User: Which surface does this 70-residue minibinder cover on its target, a DUF3806 domain-containing protein from Pseudomonadota?

Target: MEQKIEAPTPAELHAIAHQLMHAAELVSEATGLALSGTTADLAALQKVVDSKIVEPEATYSLQALGLAFGKVFIQTQAHWDWWMVEDEYGRDPAIRYKQTTLLLFPKTMLSKRIEDGEQVDVAEIFKGLQETVREVLAEHYPGA

Starting binder: QRVPLWGVDEDDDVAVVVEVDESEVTEEEKEVYRELNEASAKLRHGDHSQRARIRRLRRRLRRLRARRRR

Modelled complex:
């Protein structure tokens, strides 16, 4: 199976921004706070998850939380940005390290765990993600 | 004879191309990598049932790798 990794179109960037606005609305409803793009957002996302204001089957809203989670990663980690990954199953946003084949898929990071009925610890998932990325970078891109 | 294979992490959050020496990878291992790539793509597009499949495939891959290294 072949994947295409492409820069997002303006319409795709707008769609990402629109869904992030929905995430900001959910955070505001649960906490009264705005998203800052810092790791403080992880606690805010945790409160949205814990409050249960998002139904387990509310895919768009769950994926919005995932995109907000991904934005924290972009804004706190060097050399990551939004890209699109297309394959025979569809076309979705990803976060890409420089112009490599190293990709993160934030849209489903929270939703897949929530829908499986897992207890979600947003900060621990973020820490685990950082650790996995560090290991992959050391193994495949030494000196980065 | 290095060939690119798509790898995914245990939590299905990260993907990267892994280059391996073709002589060091069995045909069974290549098929597992192909299935992992398919399952990961389906998961990315919302088929959350693929999480269990990925876990099974990763266990199978670990067993195949352990057999080969001996």
């Amino acid at each position: 199976m072949e994947q295409k990794i492409e820069a997002p179109t303006p319409a795709e960037l707008h769609a990402i921004a629109h869904q992030l606005m929905h995430a900001a609305e959910l955070v505001s409803e649960a906490t009264g706070l705005a998203l800052s793009g810092t790791t403080a957002d992880l606690a805010a996302l945790q409160k949205v998850v814990d409050s249960k204001i998002v139904e387990p089957e509310a895919t768009y809203s769950l994926q919005a939380l995932g995109l907000a989670f991904g934005k924290v990663f972009i804004q706190t980690q060097a050399h990551w940005d939004w890209w699109m990954v297309e394959d025979e199953y569809g076309r979705d946003p990803a976060i890409r390290y420089k112009q490599t084949t190293l990709l993160l898929f934030p849209k489903t990071m929270l939703s897949k765990r929530i829908e499986d009925g897992e207890q979600v610890d947003v900060a621990e998932i973020f820490k685990g993600l950082q650790e996995t990325v560090r290991e992959v970078l050391a193994e495949h891109y030494p000196g980065a | 004879q290095r060939v690119p294979l798509w790898g995914v992490d245990e939590d299905d959050d990260v993907a990267v191309v892994v280059e391996v020496d073709e002589s060091e990878v069995t045909e069974e291992e290549k098929e597992v990598y192909r299935e992992l790539n398919e399952a990961s793509a389906k998961l990315r597009h919302g088929d959350h049932s693929q999480r269990a499949r990925i876990r099974r495939l990763r266990r199978r891959l670990r067993r195949l790798r352990a057999r080969r290294r001996r």

Model: The binder's second strand runs along target residues T101 to F105, beside the helix carrying T132, V136 and H140. Its first helix faces target D87 and Y89, while an acidic loop and its second helix flank target K112 and R113. All structures and effects of swaps here are inferred from predictions, not measured. Each mutant is compared with the reference, the best design so far.

User: What does D13W do?

Model: It scores about level with the start, which remains the reference. The loop aspartate's salt bridges to target K112 and R113 go, as does its backbone hydrogen bond to F105. Tryptophan lies against target M109, R113, I125 and L129, so nonpolar contact may compensate.

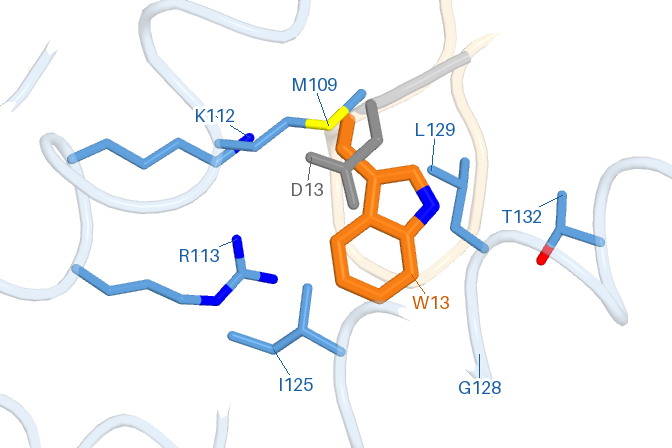
D13W beside target M109, K112, R113 and L129, with the old side chain gray, the new one orange and target residues blue. The close-ups each come from a single predicted structure, whose polar contacts are dashed; the description keeps to bonds found in a majority of the models.

User: And K42I, in the first helix?

Model: The prediction is essentially unchanged. Isoleucine rests against target Y89 as lysine does, suggesting that this contact needs no charge.

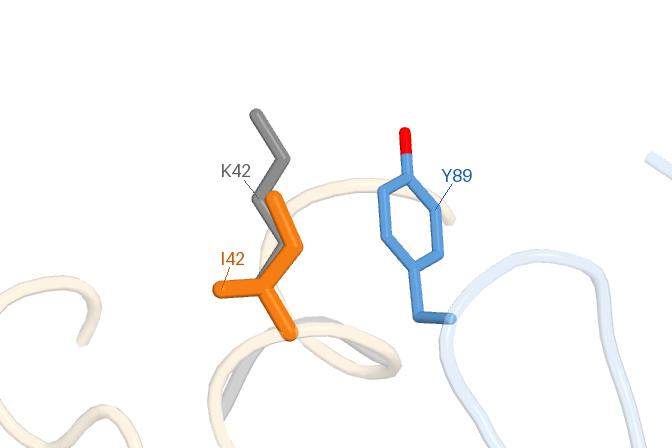
K42I beside target Y89.

User: How does V14A/R44E fare?

Model: It comes out far behind in the prediction, with no reliable placement. In the reference, binder V14 touches target L104 and T132, while binder R44 pairs with target D87 and leans on F105. Alanine offers less surface and glutamate could repel D87, but their effects are not separated here.

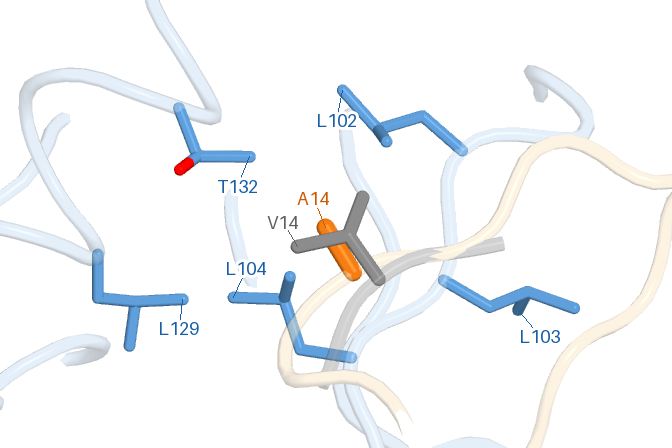
V14A near target L104, L129 and T132.

User: What about A41G/R51E?

Model: By the model, this mutant is much less likely to bind, and its position is uncertain. Glycine removes the methyl group facing target Y89 and may loosen the first helix. In the second helix, glutamate replaces an arginine that bridges to target D116 and E118, inviting repulsion. Either swap could be responsible.

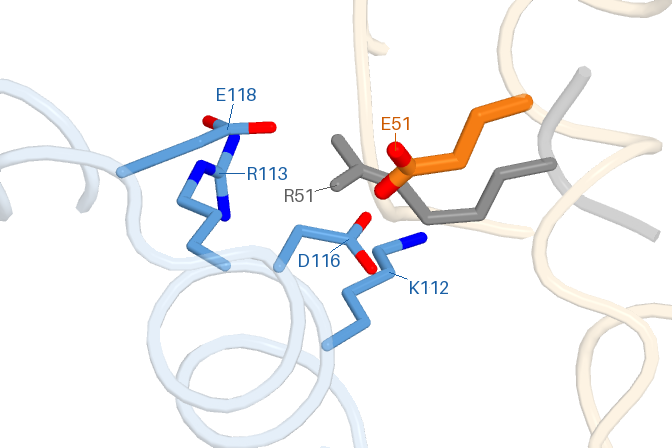
R51E near target K112, R113, D116 and E118.

User: What happens with D13S/V18L?

Model: The predicted effect is neutral. Serine gives up the salt bridges to target K112 and R113 and only grazes that surface, while leucine keeps valine's contact with target H140. The charge at binder position 13 again looks dispensable.

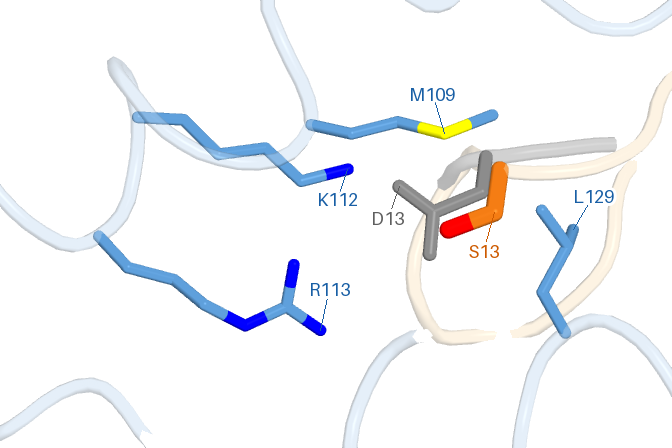
D13S near target M109, K112, R113 and L129.

User: And R44G alone?

Model: It scores far below the reference, with no dependable bound arrangement. Glycine can supply neither the salt bridge to target D87 nor the contact with F105, and its flexibility may also unsettle the first helix.

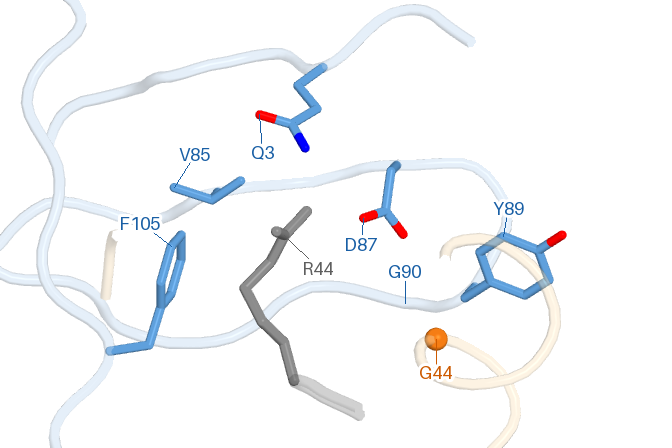
R44G laid onto the reference pose, near target V85, D87 and F105.

User: How about V18T/R51E?

Model: The predicted effect is strongly negative, and the binder cannot be placed with confidence. Threonine adds polarity where valine meets target H140, and glutamate again reverses the charge facing target D116 and E118. Both R51E mutants fall far behind, which casts suspicion on that swap without isolating it.

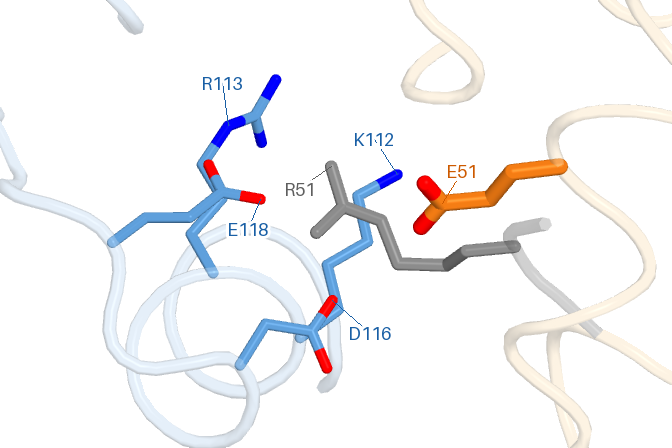
R51E beside target K112, R113, D116 and E118.

User: What does V17L do in the second strand?

Model: It ties with the reference, near enough. Leucine preserves both the contact and the backbone hydrogen bond with target T101, so its extra carbon apparently adds little.

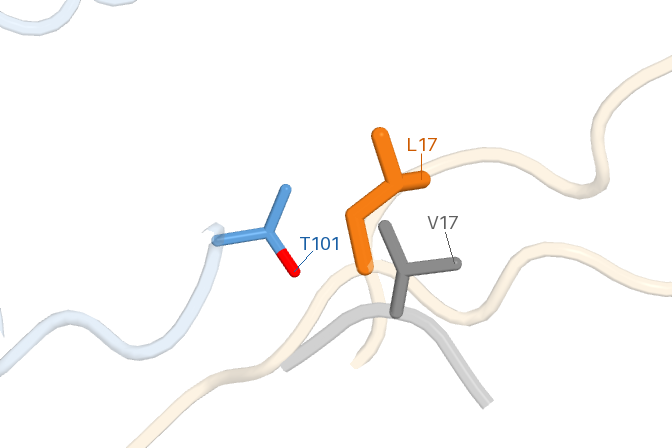
V17L beside target T101.

User: And K42R/I54L?

Model: The model finds it about as likely to bind. Arginine meets target Y89 as lysine and isoleucine do, suggesting a tolerant position. Binder residue 54, in the second helix, has no consistent target contact before or after.

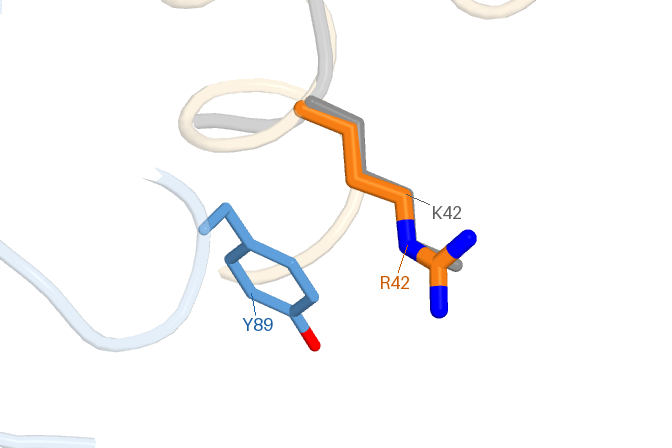
K42R beside target Y89.

User: What comes of A15L/R44M?

Model: It scores about the same, so neither swap is kept. Leucine retains the backbone hydrogen bond to target L103 and adds contact with F105. Methionine loses the salt bridge to target D87 but still touches F105. Given the glycine and glutamate results, a long, nonacidic side chain may suffice at binder position 44, though leucine could be masking a cost.

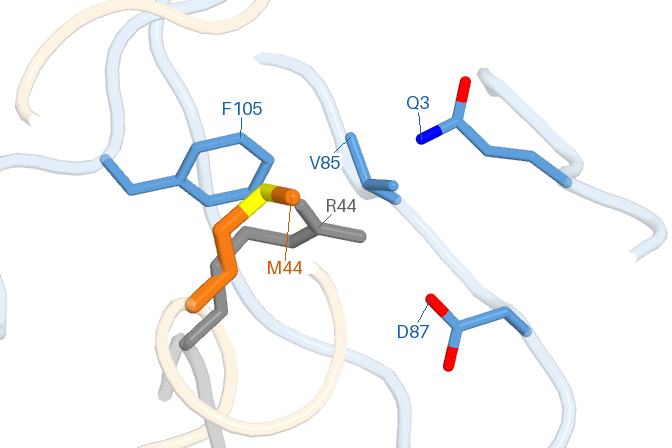
R44M near target V85, D87 and F105.

User: How does V16A/V18K compare?

Model: The prediction hardly moves. Alanine loses valine's contacts with target L102 and V136 but keeps Y141, and lysine still lies against target H140. Binder V17 gains a backbone hydrogen bond to target Y141, while binder D13 loses its bond to target F105, so the changes may balance.

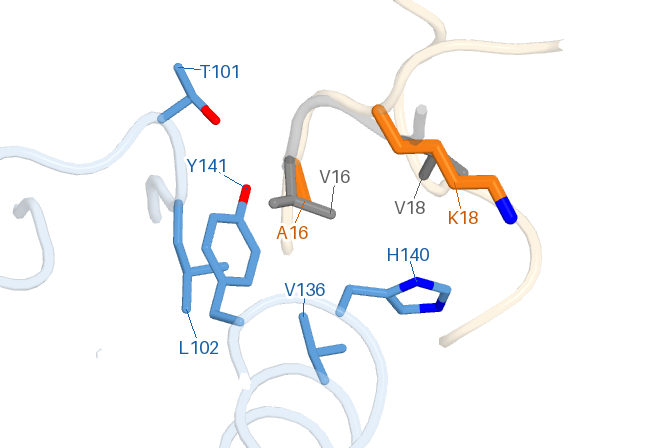
V16A/V18K near target L102, V136, H140 and Y141.

User: And N37I/R51S?

Model: This mutant comes out behind in the prediction. Isoleucine, in the first helix, makes fuller contact with target M1, but serine only brushes target K112 and D116, losing arginine's salt bridges to D116 and E118. The binder shifts and its loop contacts rearrange. Losing arginine is the likelier cause, although the swaps come together.

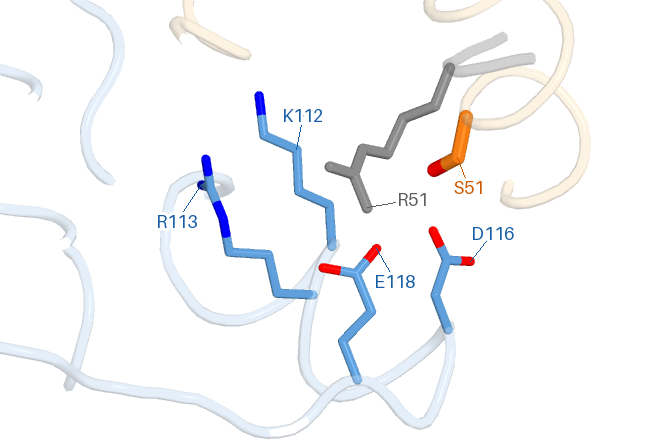
R51S near target K112, R113, D116 and E118.

User: What about V16Y/R44M?

Model: It scores far above the start and becomes the reference. Tyrosine gives up target L102 and reaches H140 while keeping V136 and Y141, plausibly because its ring suits those aromatic neighbors. Methionine touches target V85, D92 and F105 without the D87 salt bridge. The backbone hydrogen bond from binder V17 moves from target T101 to Y141. Since A15L/R44M is neutral, tyrosine seems the likelier source of the gain.

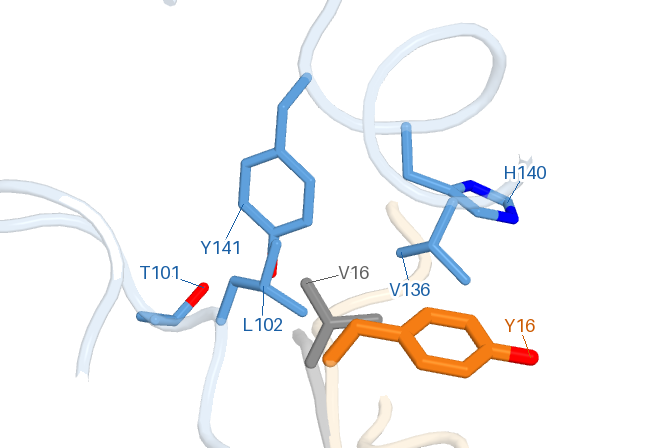
V16Y near target L102, V136, H140 and Y141.

User: What does M44R do on that background?

Model: The predicted effect is positive, and this mutant becomes the reference. Arginine trades the contacts with target V85 and D92 for the D87 salt bridge and keeps F105, suggesting that charge adds something beyond length. Only V16Y now differs from the start, which isolates tyrosine's predicted benefit.

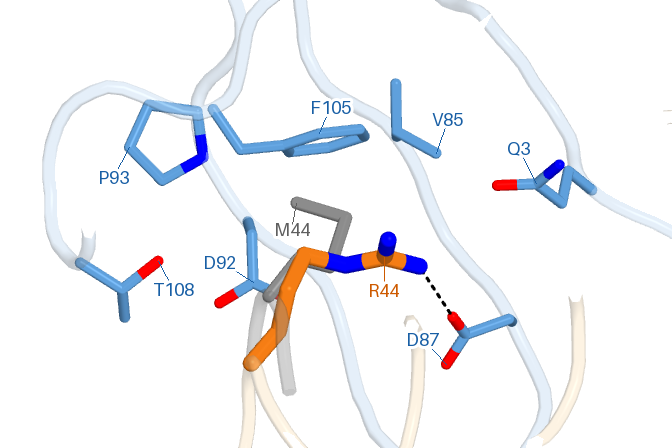
M44R near target V85, D87, D92 and F105.

User: And D12G/H45S?

Model: It comes out ahead in the prediction, and both swaps carry forward. Glycine keeps the loop's backbone hydrogen bond to target K112. Serine, in the first helix, stays against target Y89 but loses histidine's contact with G90 and hydrogen bond to D92. Binder D13 and E38 regain hydrogen bonds to target F105 and Y89, respectively, while binder H48 loses its bond to target E115. Smaller residues may let the binder settle better, but the contacts do not clearly explain the gain, and neither swap can be credited alone.

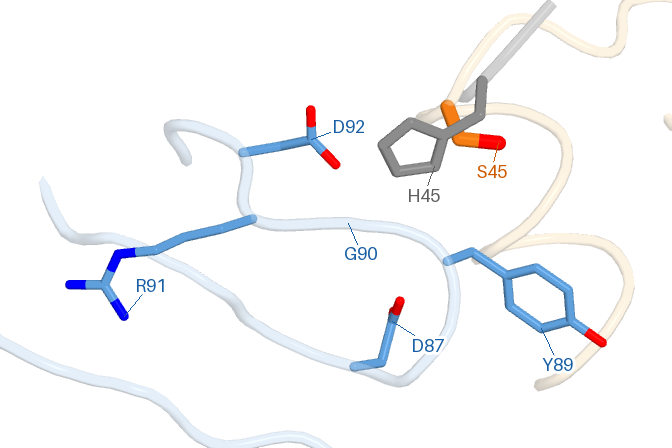
H45S near target D87, Y89, G90 and D92.

User: How does H48S/R65K fare?

Model: It scores roughly even with the reference, which stays. In the second helix, serine keeps histidine's contact with target K112 and hydrogen-bonds to E115 instead of resting against it. Binder residue 65 makes no lasting target contact either way.

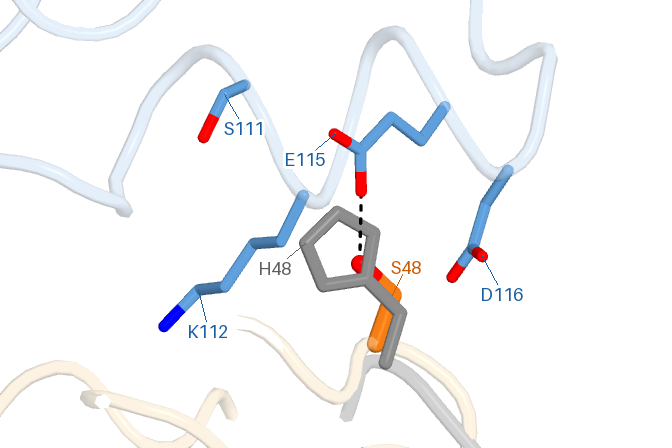
H48S near target S111, K112, E115 and D116.

User: Which design is best overall?

Model: The one carrying D12G/V16Y/H45S, which scores far above the start and has a confidently predicted interface.

Its sequence: QRVPLWGVDEDGDVAYVVEVDESEVTEEEKEVYRELNEASAKLRSGDHSQRARIRRLRRRLRRLRARRRR

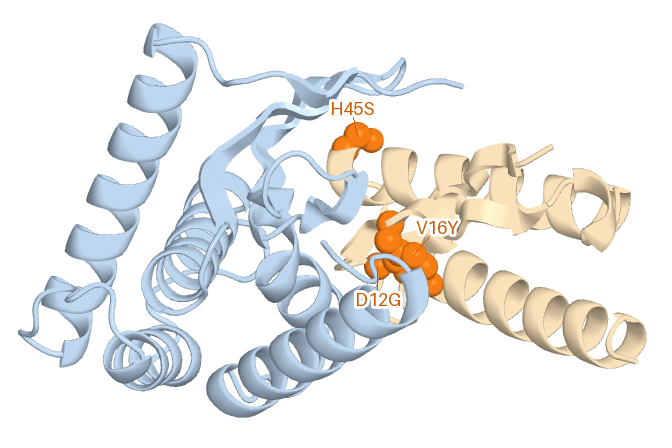
The whole final complex, with the target pale blue, the binder pale orange and the D12G/V16Y/H45S swaps as orange spheres.

User: What does this target want from a binder?

Model: The predictions favor a strand paired with the target's backbone around L103, with tyrosine at binder position 16 against target V136, H140 and Y141. They favor arginine at binder position 44, reaching target D87 and F105, with methionine a weaker substitute. Arginine also appears preferred at binder position 51, facing target D116 and E118, though that evidence comes from paired swaps. Glycine at binder position 12 and serine at 45 are favored together, while positions 13, 17, 18, 42 and 48 tolerate the alternatives in the neutral mutants.

The predictions argue against glycine at binder position 44, and probably against serine at 51 or an acidic residue at either site, where the target is itself acidic. Binder V14 and A41 are safest left alone, since they shrink only in paired mutants that fall far behind.